Nanobody variants against a phage gp6-like head-tail connector protein from Bacillota

Target sequence: MTETELLEKVKIALGVGGTYQDNTLKIYINETKEYLRDAGVSDSIIDSESAIGIITRGVSDLWNYGQDNAQLSQYFKERAIQLVYRSRKEVS

Starting nanobody, numbered sequentially along the chain like the target: DVQLVESGGGLVQPGGSLRLSCAASESISSFIMMAWYRQGPGEQRELVAVIFRSGRTSYADSVKGRFTISRDNAKNMVYLLMSNLRPEDTAVYYCNRGINGPWGQGTQVTVSS

All structures and binding outcomes here were computed predictions, and none was measured in the lab.

1. I32L, S58G and N100H were made together in the starting nanobody, the first reference. In CDR1, I32 had a backbone hydrogen bond to target Y65 and packed against target Y65, Q71 and L72. S58 in CDR2 lay against target I27, and N100 in CDR3 hydrogen-bonded to the backbone of target W63. For this variant, the model expected binding to rise sharply, and it became the reference. L32 kept the old contacts, G58 only grazed target I27, and H100 kept the backbone bond while adding packing against target Q67. Binder F52 also reached target L62, and binder S54 gained a hydrogen bond to target E31. Removing the side chain at 58 may have let CDR2 settle closer, but no single change could be credited.

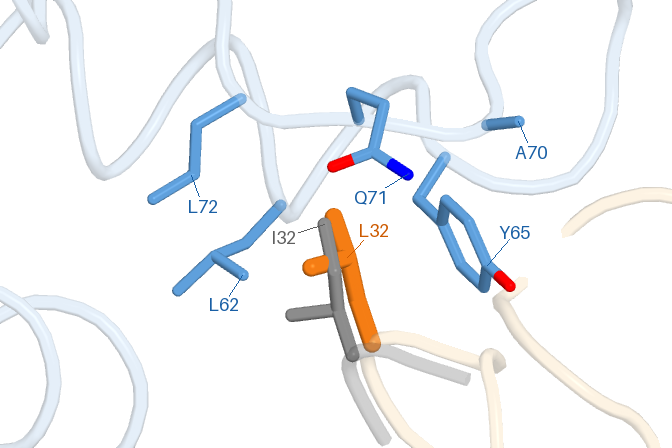
I32L near target Y65, Q71 and L72, with the old side chain in gray, the new one in orange and target residues in blue. Each close-up shows one of several predicted models, with close polar atoms joined by dashes; only those that persist from model to model count as bonds in the text.

2. R97Y replaced a CDR3 arginine that packed against target Y65. Relative to the reference, the change was predicted to strongly disfavor complex formation. The variant could not be placed reliably on the target. A rigid aromatic ring may not have fitted where the flexible arginine chain lay along the tyrosine.

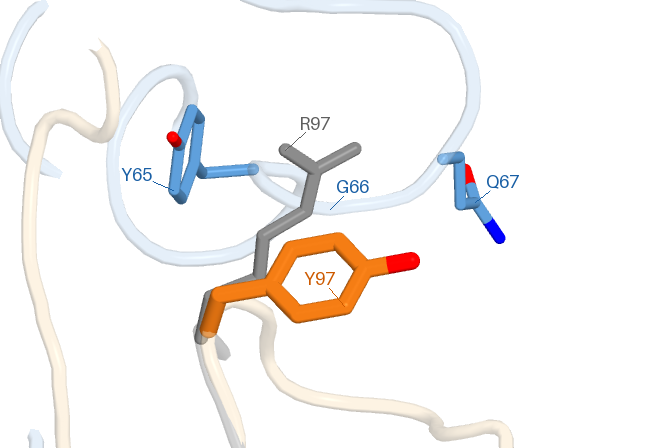
R97Y laid onto the reference pose, near target Y65, G66 and Q67.

3. F52I, S54T and I99L were combined. In CDR2, F52 packed against target I27, Y28, E31 and L62, and S54 hydrogen-bonded to target E31. I99 in CDR3 rested on target W63. The changes left the predicted hold on the target much looser than the reference's. No dependable binding arrangement emerged. Loss of the broad phenyl ring was a plausible cause, though its effect could not be separated from the others.

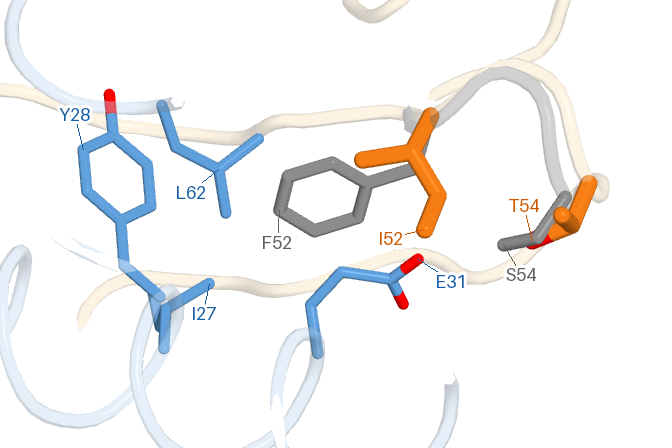
F52I and S54T laid onto the reference pose, near target I27, Y28, E31 and L62.

4. S30D and L32Q in CDR1 were paired with V50A in CDR2. Binder S30 skimmed target A70, V50 skimmed target I27, and L32 sat against target Y65, Q71 and L72. Judged against the reference, the variant's modelled hold was looser. Q32 kept its backbone bond and packing with target Y65 but lost target Q71 and L72. D30 made no lasting contact, and A50 remained marginal. Binder M33 lost target L62, and binder S54 lost its bond to target E31. New contacts, from binder A60 and D61 to target N23 and from D61 to target K26, did not compensate. Polar glutamine probably suited the patch around target L72 poorly, although it was not tested alone.

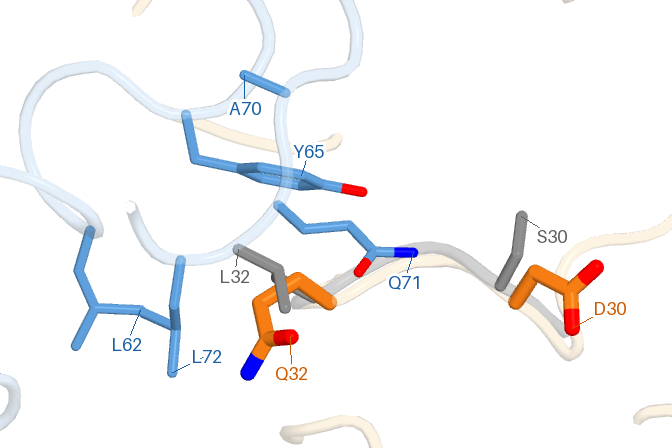
L32Q and S30D, with target Y65, A70, Q71 and L72.

5. F52V, R56K and R97L came next. F52 covered the patch around target I27 and Y28, and R97 lay on target Y65. R56 in CDR2 formed salt bridges with target E31 and D38 and packed against target E34. This binder was expected to bind far less avidly than the reference. Its position on the target was uncertain. Shortening several contacting side chains at once probably removed too much of the interface, even with the charge at 56 preserved.

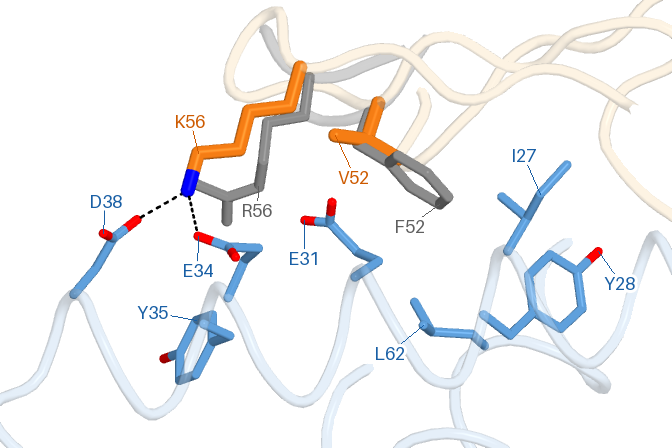
R56K and F52V, with target I27, Y28, E31, E34 and D38.

6. R56Y on its own replaced the arginine that bridged target E31 and D38. The model expected binding to fall below that of the reference. Y56 hydrogen-bonded to target N30 and packed against target N30, E31 and E34. Binder V50 gained packing on target I27, while framework Q44 of the binder lost its backbone bond to target Y20. Neutral contacts apparently could not replace charge pairing on this acidic helix face.

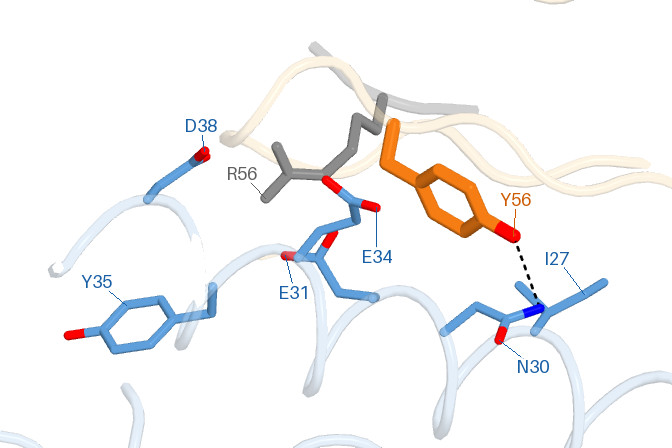
R56Y, with target N30, E31, E34 and D38.

7. G58N put a side chain where glycine only brushed target I27. Relative to the reference, it seemed in the prediction to disfavor complex formation. N58 packed against target I27, but binder Q44 lost its backbone bond to target Y20. A polar amide against a nonpolar side chain may have been a poor match, or its bulk may have nudged the binder.

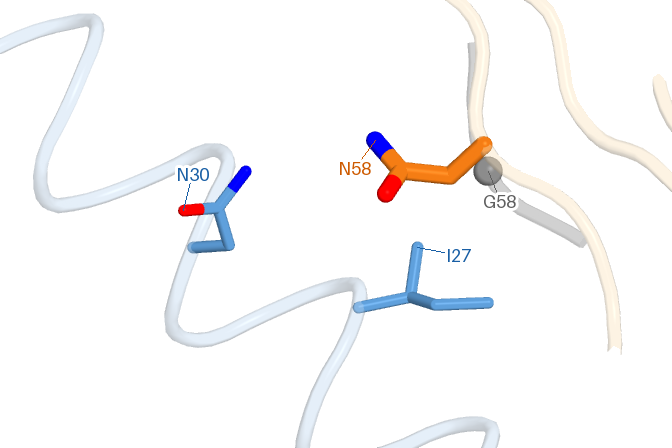
G58N, with target I27 and N30.

8. R56K, G58I and Y59K all fell in CDR2. R56 paired with target E31 and D38, G58 grazed target I27, and Y59 grazed target N23 and I27. Together they left the computed hold far looser than the reference's. The complex was too uncertain for contacts to be read. Crowding at 58 and lysine's shorter reach at 56 were both possible reasons, and neither was isolated.

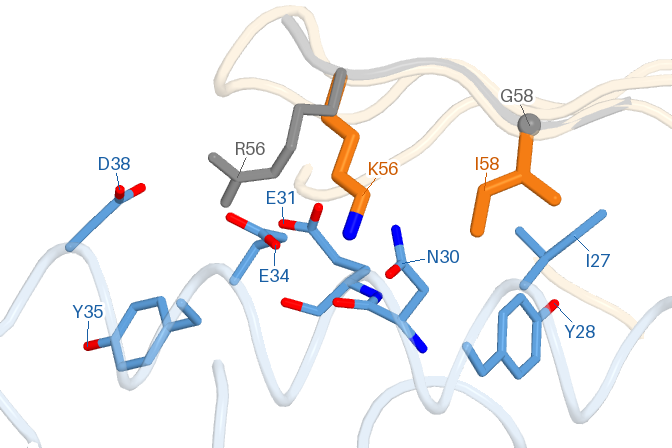
R56K and G58I laid onto the reference pose, near target I27, E31, E34 and D38.

9. F31S, F52H and H100E altered a residue in each CDR. Binder F31 had only slight contact with target Y65, and F52 packed against target I27, Y28, E31 and L62. H100 bonded to the backbone of target W63 and rested on target Q67. Judged against the reference, the variant's predicted hold was much looser. No trustworthy placement was found. A more polar ring at 52 or a negative charge near an acidic target could each have contributed.

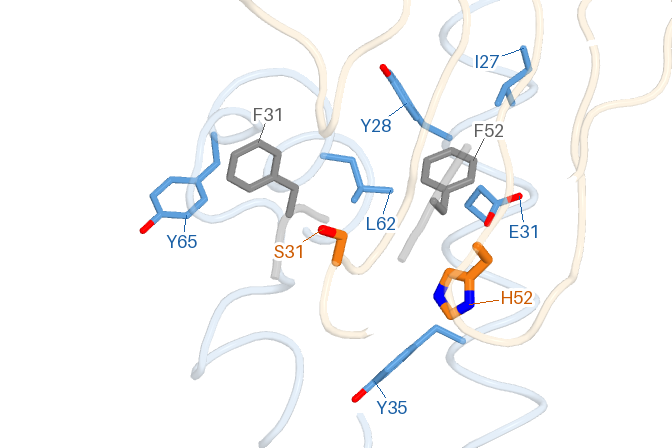
F52H and F31S, with target I27, Y28, E31, L62 and Y65.

10. F31W enlarged the CDR1 ring that skimmed target Y65. This binder was expected to bind about as avidly as the reference, which was retained. W31 made equally little contact, suggesting that the position lay at the rim of the interface, where extra size added little.

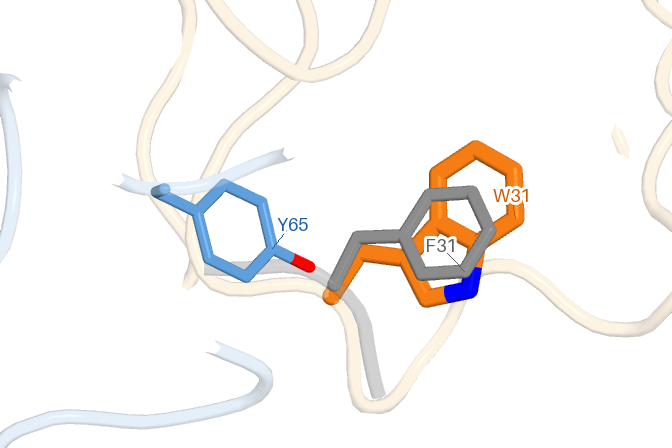
F31W beside target Y65.

11. S30G, F31Y and R56M were made together. Binder S30 and F31 were in light contact with target A70 and Y65, respectively, while R56 paired with target E31 and D38. For this variant, the model expected binding to fall steeply from the reference. M56 packed against target N30, E31 and E34 without salt bridges. G30 had no persistent contact, and Y31 stayed marginal. Binder R97 gained a hydrogen bond to target Y65, and binder Q44 lost its bond to target Y20. The missing charge probably mattered, as with R56Y, but the CDR1 changes may have deepened the drop.

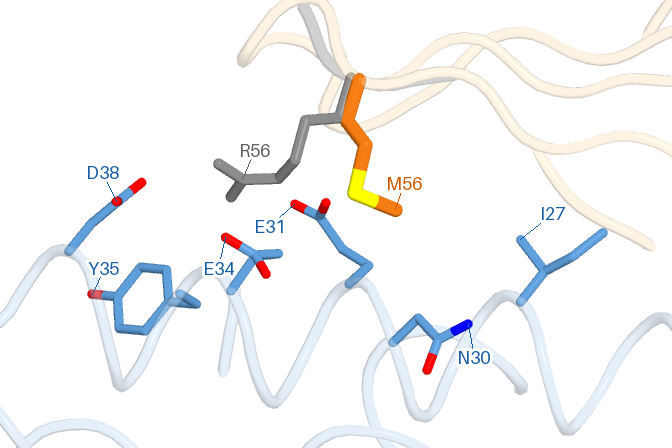
R56M, with target N30, E31, E34 and D38.

12. G98S added a small polar side chain in CDR3, where glycine grazed target Y65. It was predicted to leave complex formation essentially unaffected, and the reference stayed. S98 hydrogen-bonded to the backbone of target Y65 and packed against target G66, while binder M33 lost target L62. The new bond may have done little more than replace one to water.

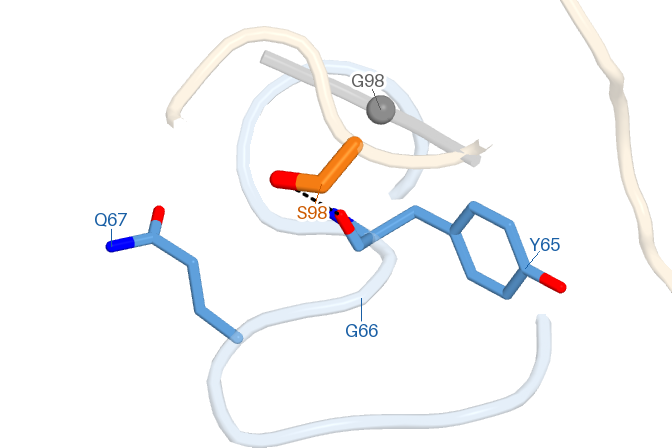
G98S, with target Y65, G66 and Q67.

13. R56N shortened and neutralized the side chain that paired with target E31 and D38 and lay on target E34. It left the predicted hold looser than the reference's. N56 hydrogen-bonded to target E31 but reached neither of the other acidic residues. This again suggested a need for length and positive charge.

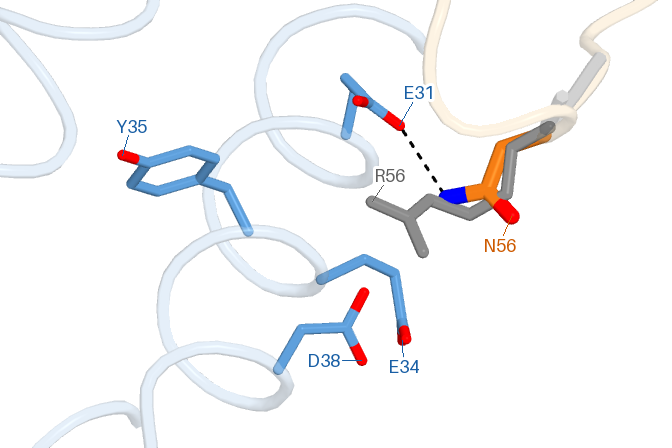
R56N, with target E31, E34 and D38.

14. M33L changed a CDR1 methionine that packed against target Y28, L62 and Y65. Judged against the reference, the modelled hold was neither firmer nor looser, and the change was not kept. L33 retained the target tyrosines and lost target L62. Nonpolar contact with the rings appeared to be enough.

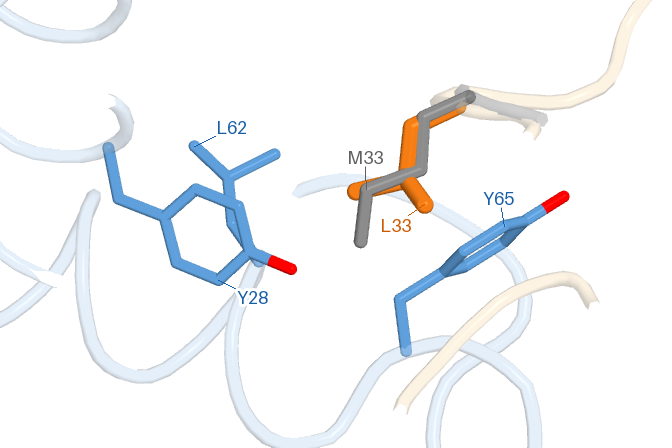
M33L, with target Y28, L62 and Y65.

15. F31L removed the binder ring that brushed target Y65. The variant was expected to bind roughly as avidly as the reference, so F31 stayed. L31 was just as peripheral. Together with F31W, this suggested that neither size nor aromaticity mattered much here.

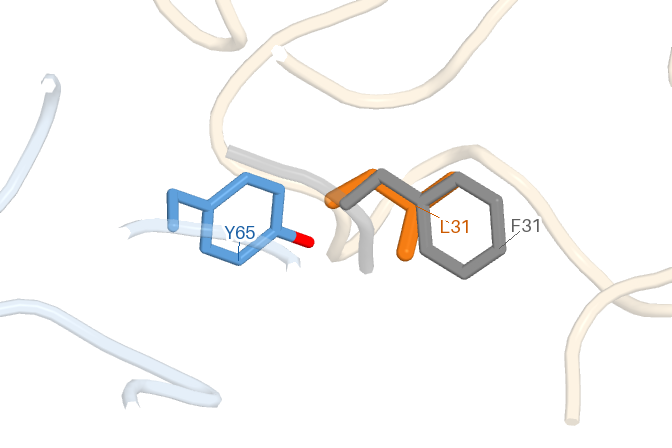
F31L beside target Y65.

16. I99R replaced the CDR3 isoleucine that rested on target W63. The model expected binding to rise, and the variant became the reference. R99 still packed against target W63 and added a hydrogen bond to its backbone. Arginine probably suited the site because its long chain could preserve the packing while its polar end could donate hydrogen bonds.

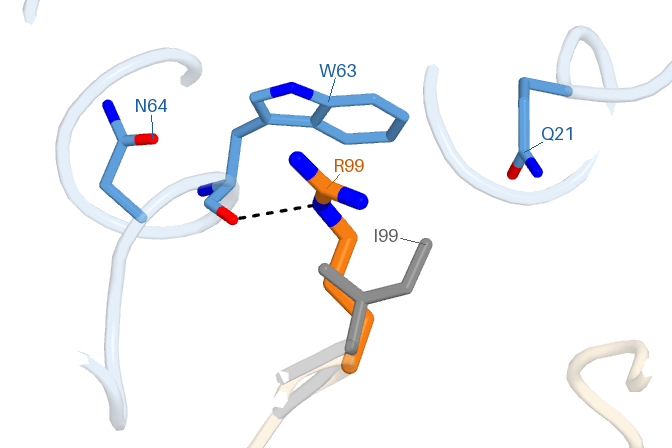
I99R, with target Q21, W63 and N64.

17. F52Y added a hydroxyl to the CDR2 ring, which in the current reference packed against target I27, Y28 and E31. Relative to that reference, it was predicted to strongly disfavor complex formation. The variant had no reliable placement, so the cause could only be inferred. The site may have been fitted closely to phenylalanine, with no room or bonding partner for a hydroxyl.

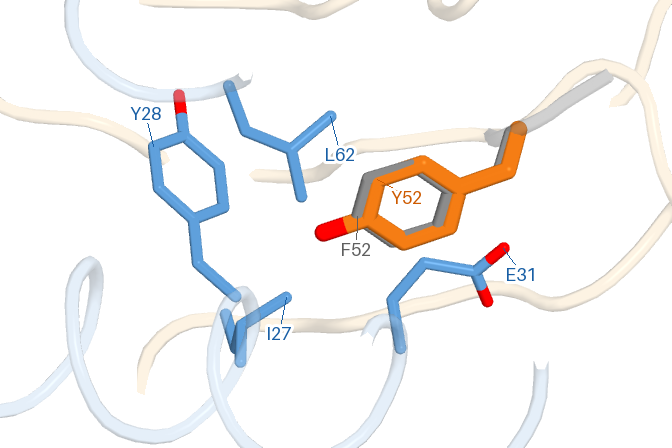
F52Y laid onto the reference pose, near target I27, Y28, E31 and L62.

The best design was variant 16, carrying I32L, S58G, I99R and N100H. Its interface was modelled with confidence, and its predicted binding was far stronger than that of the starting nanobody.

Final sequence: DVQLVESGGGLVQPGGSLRLSCAASESISSFLMMAWYRQGPGEQRELVAVIFRSGRTGYADSVKGRFTISRDNAKNMVYLLMSNLRPEDTAVYYCNRGRHGPWGQGTQVTVSS

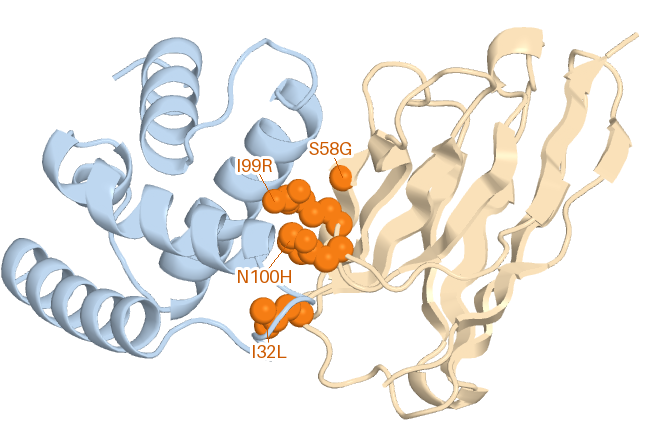
The final complex, with the target in pale blue, the binder in pale orange and the side chains that differ from the start as orange spheres.

The predictions favored a binder that combined close packing with well-placed arginines. They favored phenylalanine at 52 against target I27, Y28 and E31, and arginine at 56 across target E31, E34 and D38, with S54 bonding alongside. Around target Y65, they favored R97 and nonpolar side chains at 32 and 33, with methionine or leucine serving at 33. The backbone of target W63 took hydrogen bonds from binder R99 and H100, although the histidine was never assessed alone. Framework residues Q44 and R45 met target Y20 and L47 met target T24, but none was varied.

The predictions argued against tyrosine at binder positions 52 or 97, neutral residues at 56 and asparagine in place of glycine at 58. Other replacements at 52, glutamine at 32 and lysine at 56 fared poorly, but were seen only in combinations. Tryptophan or leucine at 31 and serine at 98 offered no predicted gain.